Substitutions in a nanobody modelled against ribosomal protein S13

The target is bacterial 30S ribosomal protein S13: MGAPPVLTLAERQAALIKATAARQERARVKEQIKKGVIPLNEVLESQSPAILKMRVKALLEAIPGVGVMRAATIMERIGISEKRRVKGLGAQQLAALKSEFGVNS

The starting nanobody, numbered sequentially rather than by an antibody scheme, is: DVQLQASGGGSVQAGGSLRLSCVASQNLSDNDYVGWYRQVPGSQRERVALIARDVILYAGSVEGRFTISRDNAKNSIYLQMNNLKPEDSAVYYCRASYRNEYWGQGTQVTVSS

This is the structural model for those sequences.
Amino acid sequence: MGAPPVLTLAERQAALIKATAARQERARVKEQIKKGVIPLNEVLESQSPAILKMRVKALLEAIPGVGVMRAATIMERIGISEKRRVKGLGAQQLAALKSEFGVNS
Amino acid sequence: DVQLQASGGGSVQAGGSLRLSCVASQNLSDNDYVGWYRQVPGSQRERVALIARDVILYAGSVEGRFTISRDNAKNSIYLQMNNLKPEDSAVYYCRASYRNEYWGQGTQVTVSS
């Protein structure tokens, strides 16, 4: 009947390690988009929890030639809110993003 | 022209392991992303894993069981497949892509119950 158990020290440390690894993965993904090594469409197809939590705005702004203004314009046109994360993209929004940046125009 | 030669497929019982290899005929650029894809007849090819420099992506169905790796000294791309399941049965293709797209000829993986 007591309150739910609080996290142990070990569980808090494991959560911190997982969160740090996720932040590092997101940073690496943005860097490889920025360098043109991986196209946006390959990232959007990922099922990685860290990538699914990335903000769509951050991914677009990483693309060479897509700055803050162009990213905002694309998101407004497609109807993607400024805070939207990858996991929150609807099928139509995802298809529109892939068409914007993919070979399957 | 780059040729990719895939090998290492075969038949294995469920729970078993296989290691796929893909050898490129020329050095691949660091800017090329490389990967493994698989296809069952009548279905579209699906991405299994890819490496883009320090980014590694897996299909959700294989995460924790498969490991992609790259050995630049041997111009080789590997897929270590552990704890194989019947649904992993497919032809596996390696890919290298940046500005030009290159595919291996495929290697059959068959996992029996």
């Amino acid at each position: 009947m007591g309150a739910p158990p609080v996290l142990t020290l070990a569980e808090r440390q494991a959560a911190l390690i997982k969160a740090t690894a996720a932040r590092q993965e997101r940073a690496r993904v943005k860097e490889q988009i920025k360098k043109g090594v991986i196209p946006l469409n390959e990232v959007l197809e990922s099922q990685s929890p860290a990538i699914l939590k990335m903000r769509v705005k951050a991914l677009l702004e990483a693309i060479p030639g897509v700055g803050v203004m162009r990213a905002a314009t694309i998101m407004e046109r497609i109807g993607i809110s400024e805070k939207r994360r990858v996991k929150g993209l609807g099928a139509q929004q995802l298809a529109a993003l892939k068409s914007e940046f993919g070979v399957n125009s | 022209d780059v040729q990719l030669q895939a090998s290492g497929g075969g038949s294995v019982q469920a729970g078993g392991s296989l290691r796929l290899s893909c050898v490129a005929s020329q050095n691949l650029s660091d800017n090329d992303y490389v990967g493994w894809y698989r296809q069952v007849p009548g279905s579209q090819r699906e991405r299994v894993a890819l490496i883009a420099r320090d980014v590694i992506l897996y299909a959700g169905s294989v995460e924790g069981r498969f490991t992609i790796s790259r050995d630049n000294a041997k111009n080789s791309i590997y897929l270590q497949m552990n704890n194989l399941k019947p649904e992993d049965s497919a032809v596996y293709y390696c890919r290298a892509s940046y500005r030009n797209e290159y595919w291996g000829q495929g290697t059959q993986v068959t996992v029996s119950s």

All structures and binding effects are computed rather than measured, and may be mistaken.

The first trial, L57P, is predicted to destabilize the complex greatly. In the starting design, which serves as the baseline, L57 of the binder's CDR2 rests against S46 in a target loop. With proline, the binder can no longer be placed reliably on the target. Proline lacks a backbone NH and restricts the chain's geometry, so it may distort this stretch of CDR2.

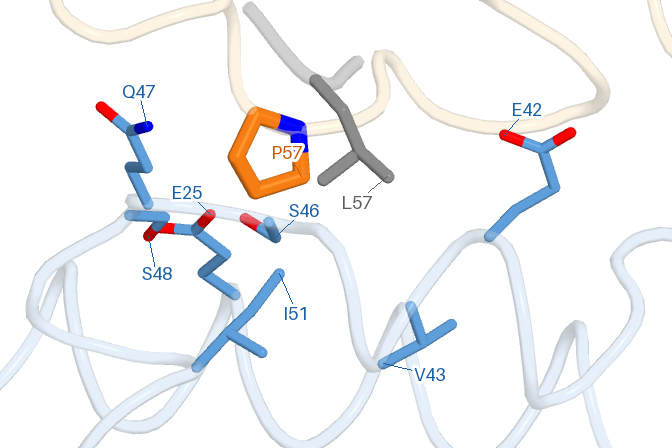
L57P near target E42, S46 and Q47, with the old side chain in gray, the new one in orange and target residues in blue. Throughout, dashed lines are the polar contacts of just the one model drawn; only those that persist from model to model count as bonds in the text.

The binder is next altered by V34M, in CDR1, and its predicted grip is loosened. V34 makes no consistent contact with the target, yet the variant's binding position is uncertain. The contacts offer no explanation, although a longer side chain could disturb the nanobody's own core.

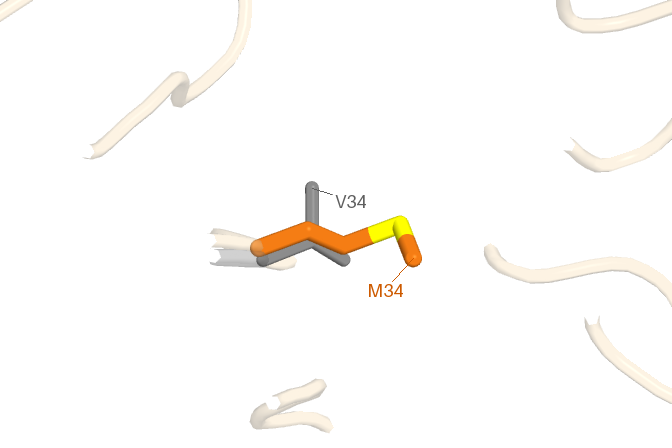
V34M, with no target residue close enough to be drawn.

Under the Y98L variant, interaction with the target is predicted to be strongly disfavoured. Y98, in CDR3, has no lasting contact with the target, but with leucine no dependable binding arrangement emerges. Any role of the tyrosine is presumably indirect, perhaps in shaping its loop.

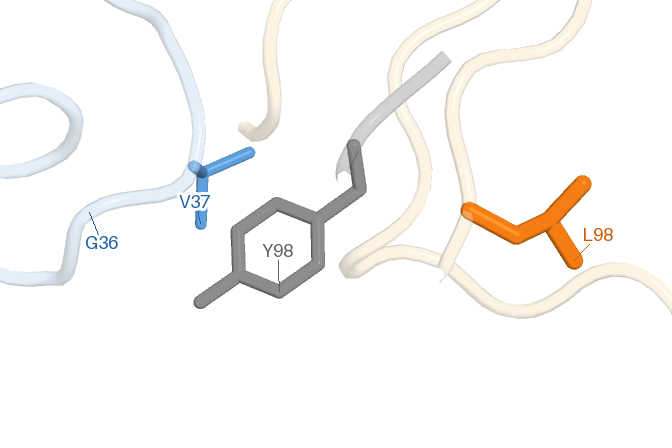
Y98L near target G36 and V37.

With L50F, the binder is expected to grip the target much worse. L50, in CDR2, lies against the target's helical residue E42, which also forms salt bridges with binder R47 and R95. The phenylalanine variant has no well-defined placement. A rigid ring may be too bulky for this space and could crowd the neighbouring charge pairs.

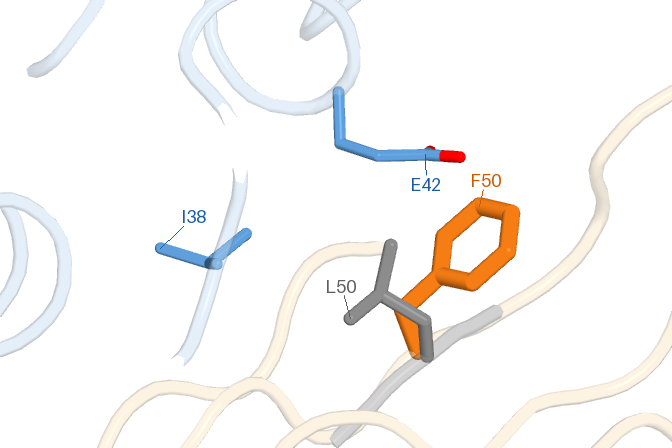
L50F near target I38 and E42.

Relative to the baseline, D54E is predicted to disfavour complex formation strongly. D54, in CDR2, lies against target R28, hydrogen-bonds to it through the backbone, and makes another hydrogen bond to Q32 on the same helix. Glutamate keeps the charge, but the modelled complex becomes unreliable. The extra methylene probably carries the carboxylate beyond the position that suits these partners.

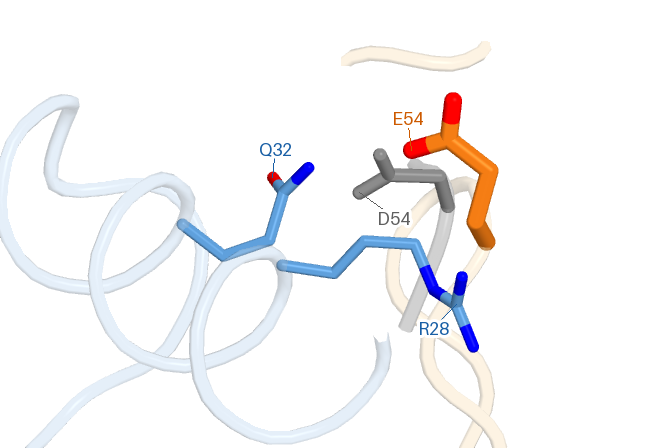
D54E near target R28 and Q32.

The predicted outcome of Y33H with R53K is a large destabilization of the complex. Y33, in CDR1, covers target P39 and E42, while R53, in CDR2, lies along target Q32 and V37, close to the like-charged K35. The variant has no trustworthy placement. Histidine offers a smaller, more polar ring, and lysine retains the positive charge near K35, but their effects cannot be separated.

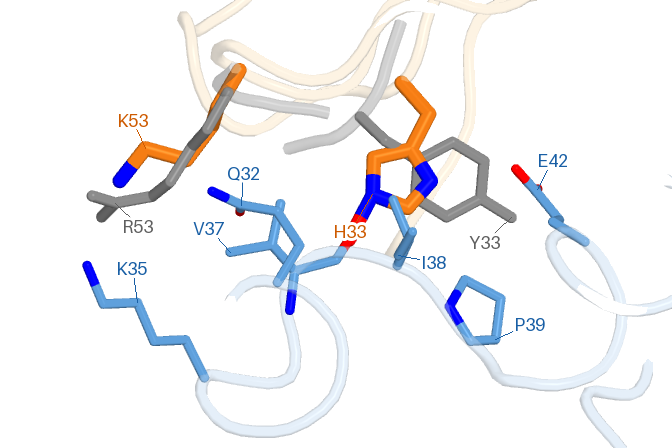
Y33H and R53K near target Q32, K35, V37, P39 and E42.

When the binder is altered by N31W and V55S, its predicted grip is greatly loosened. N31, in CDR1, only grazes target V37, whereas V55, in CDR2, nestles against R28, V29 and Q32 on a target helix. The variant's position on the target is unresolved. Serine gives up nonpolar surface and tryptophan adds considerable bulk at the edge of the site; either could be responsible.

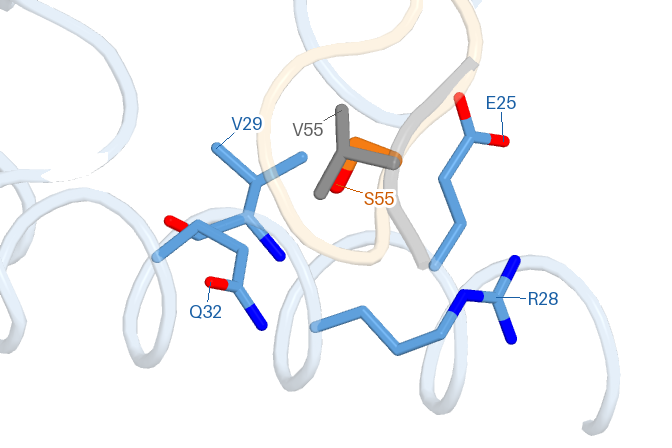
V55S near target E25, R28, V29 and Q32.

Under the V55K variant, modelled interaction with the target is strongly disfavoured. Valine's fit against target R28, V29 and Q32 gives way to an ill-defined complex. Lysine would bring a positive charge beside R28 and the nonpolar V29, which suggests that this patch prefers an uncharged, largely hydrophobic partner.

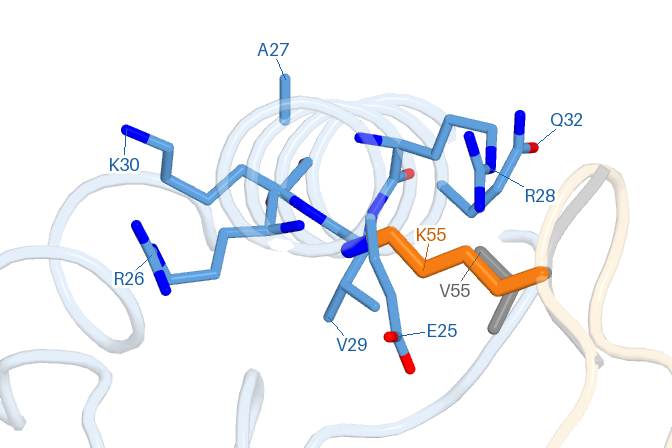
V55K near target E25, R28, V29 and Q32.

With Y98E, the binder is predicted to grip the target worse, though the loss is smaller than with leucine. Again there is no persistent target contact to lose, and again the variant cannot be positioned with certainty. Neither an aliphatic nor an acidic side chain stands in for this tyrosine, for reasons the contacts do not reveal.

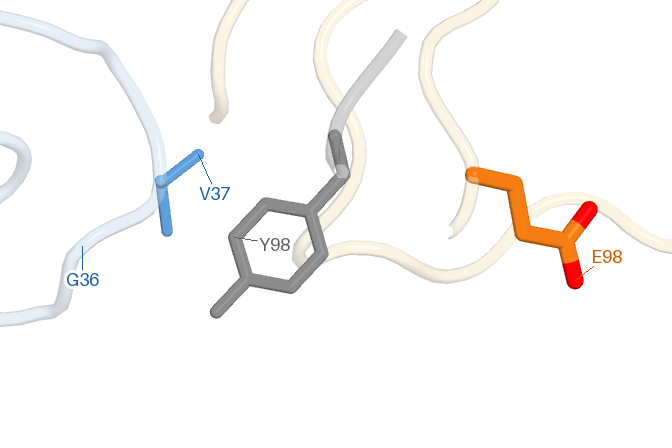
Y98E near target G36 and V37.

Relative to the baseline, Y33R appears in the models to disfavour complex formation strongly. Arginine could in principle pair with target E42, but no reliable arrangement is found. Tyrosine lies against both P39 and E42, and a flexible, charged chain probably replaces its flat ring poorly. E42 also already has binder R47 and R95 as partners.

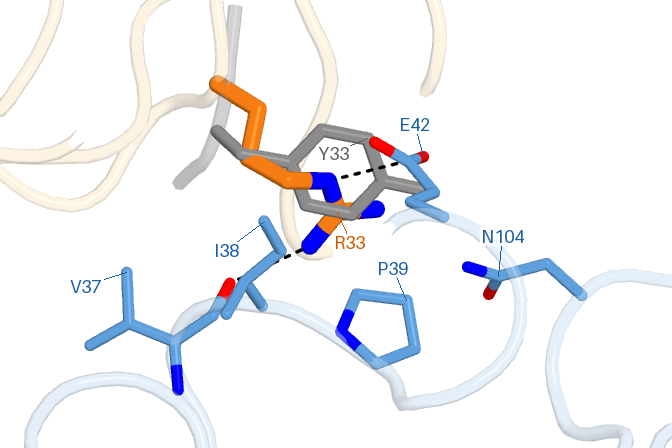
Y33R near target I38, P39 and E42.

The computed outcome of V55Y with L57D is a large stabilization of the complex. Y55 keeps valine's contacts with target R28 and V29 and exchanges Q32 for the loop residue I38. D57 stays against target S46 and adds a hydrogen bond to it, although it sits near the like-charged E25. Elsewhere, binder Y33 gains contact with I38, and binder D54 loses its backbone hydrogen bond to R28. Wider nonpolar coverage and the new hydrogen bond plausibly outweigh the costs, but neither substitution can be credited alone. Both are carried into the new baseline.

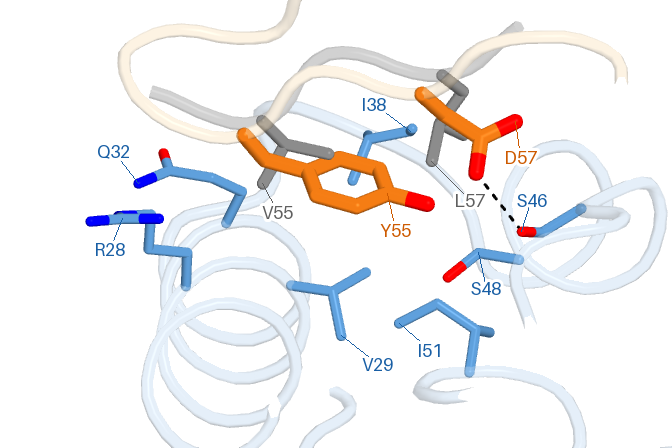
V55Y and L57D near target R28, V29, Q32, I38 and S46.

The binder is then altered by R99K, in CDR3, and its predicted grip is tightened. Neither arginine nor lysine contacts the target consistently, and the charge is conserved, so the contacts leave this gain unexplained. K99 joins Y55 and D57 in the baseline.

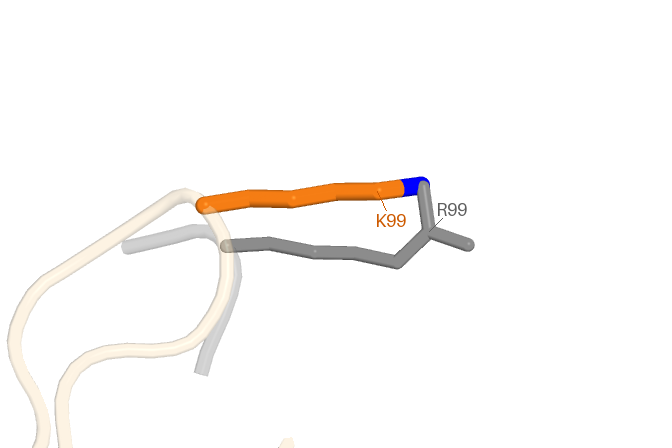
R99K, with no target residue close enough to be drawn.

Under the D30I variant, interaction with the target is expected to be strongly disfavoured. D30, in CDR1, brushes target V37, while isoleucine makes no regular contact at all. Binder L50 also loses its contact with target E42. That distant change suggests a shift in the loop or in how the binder sits, and the baseline keeps D30.

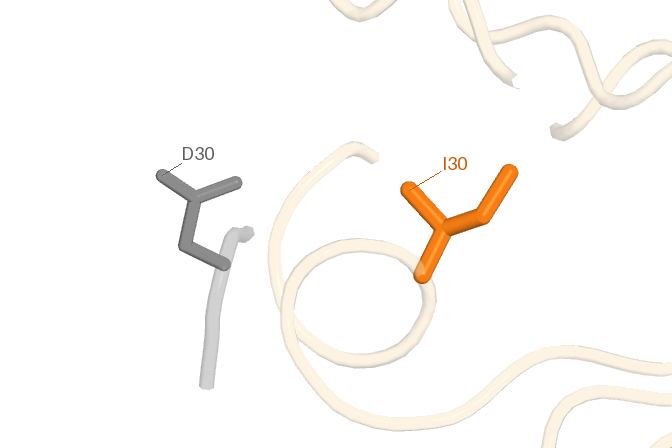
D30I, with no target residue close enough to be drawn.

With D32I, also in CDR1, the binder is predicted to grip the target about as well as before. Aspartate and isoleucine both make only glancing contact with target V37. The position seems too peripheral for added hydrophobic surface to help, and the substitution is not retained.

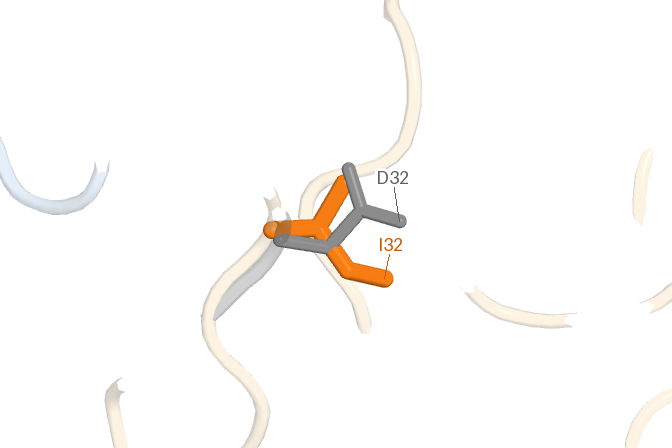
D32I, with no target residue close enough to be drawn.

Relative to the baseline, D57Q is predicted to disfavour complex formation strongly. Glutamine removes the negative charge near target E25 and can still form hydrogen bonds, yet the variant has no dependable placement. The short aspartate may have the reach and geometry needed to bond with target S46, a benefit that would outweigh repulsion from E25.

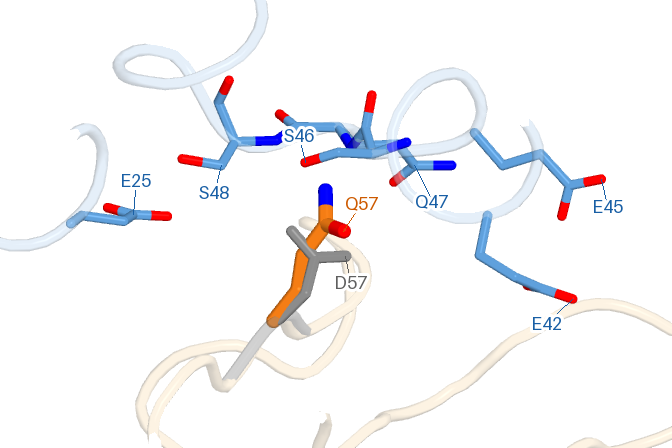
D57Q near target E25, S46 and Q47.

The modelled outcome of R53N with Y55K is a large destabilization of the complex. In the baseline, R53 contacts target Q32 and V37, and Y55 spans target R28, V29 and I38. The variant's binding position is indeterminate. Lysine at 55 was already unfavourable by itself, which makes it the likelier cause, though this trial cannot establish what N53 contributes.

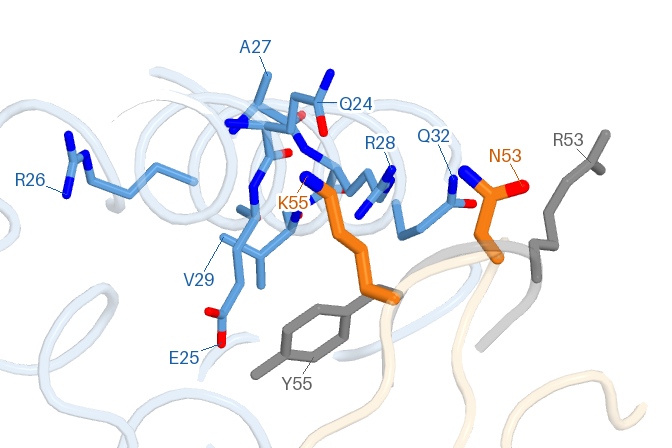
R53N and Y55K near target E25, R28, V29 and Q32.

Altering the binder by D54S loosens its predicted grip. In the current baseline, D54 forms a salt bridge with target R28, lies against that residue and hydrogen-bonds to target Q32. Serine preserves the latter two interactions but cannot form the salt bridge, which probably accounts for the loss. Together with D54E, this suggests that both charge and short length matter here.

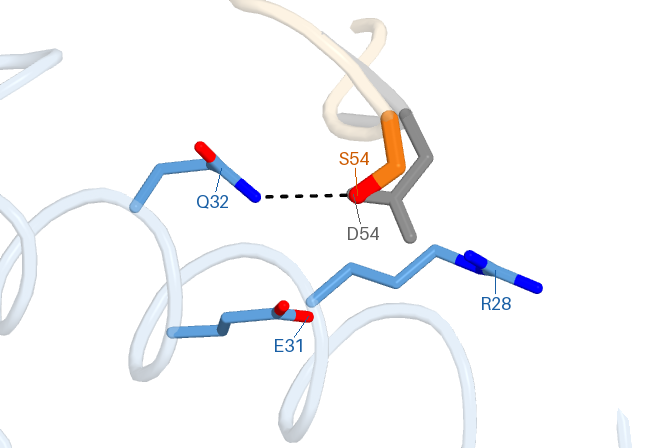
D54S near target R28, E31 and Q32.

Under the variant combining Y33A and R53K, predicted interaction with the target is strongly disfavoured. Y33 by now contacts target I38, P39 and E42 and hydrogen-bonds to E42, while R53 still lies along target Q32 and V37, near K35. No reliable complex is obtained. Alanine can supply neither the ring nor the hydroxyl, a likely source of the loss, but R53K is not tested alone and may contribute.

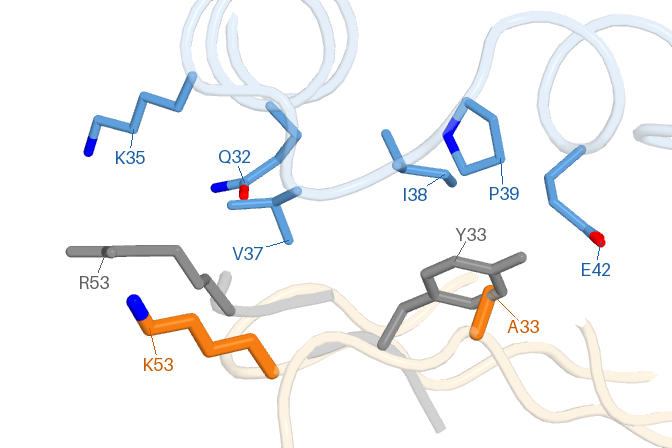
Y33A and R53K near target Q32, K35, I38, P39 and E42.

With R53N alone, the binder is predicted to grip the target better. Asparagine gives up the contact with target V37 but stays against Q32 and gains a hydrogen bond to it. It also removes the positive charge beside target K35. The new bond and the relief of repulsion probably both help, and the result points to Y55K as the liability in the earlier pairing. N53 is carried forward.

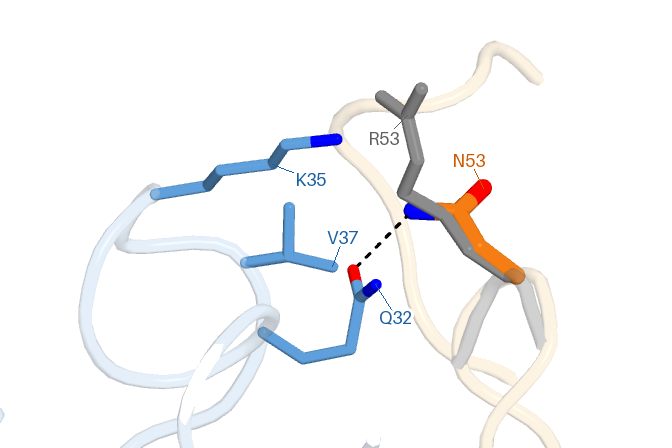
R53N near target Q32, K35 and V37.

The best design overall carries R53N, V55Y, L57D and R99K. Its interface is modelled with confidence, and it is predicted to bind much better than the starting nanobody.

Its sequence is: DVQLQASGGGSVQAGGSLRLSCVASQNLSDNDYVGWYRQVPGSQRERVALIANDYIDYAGSVEGRFTISRDNAKNSIYLQMNNLKPEDSAVYYCRASYKNEYWGQGTQVTVSS

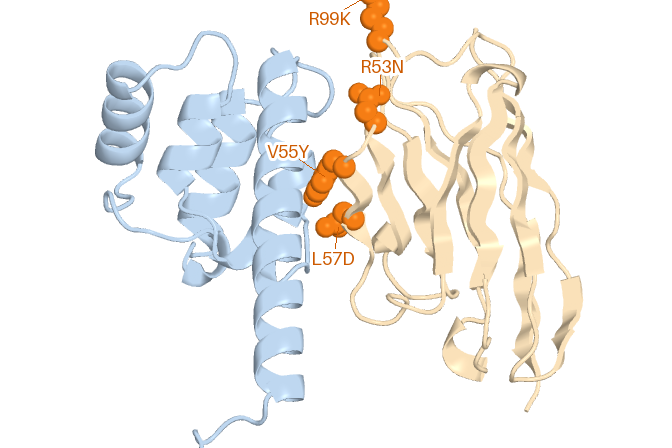
The whole final complex, with the target in pale blue, the binder in pale orange and the side chains that differ from the start as orange spheres.

The predictions favour a binder that meets this target mainly through CDR2. Facing the helix that bears target R28, V29 and Q32, they prefer a small neutral amide at binder position 53 to bond with Q32, and aspartate at 54 to pair with R28. Tyrosine at 55, reaching across to target I38, is favoured together with aspartate at 57, which bonds to target S46. The backbone of binder G60 adds a hydrogen bond to target Q47. Around target I38, P39 and E42, the preferred arrangement has tyrosine at binder position 33 and the aliphatic L50 and A52. Binder R47 and R95 form salt bridges with E42, although neither was varied.

The predictions argue against positive charge at binder positions 33, 53 and 55, a bulky ring at 50, a longer or uncharged side chain at 54, and proline or glutamine at 57. Residues with little or no target contact are not necessarily free to change: the models favour keeping D30, V34 and Y98 and prefer lysine at 99, for reasons the interface does not make clear.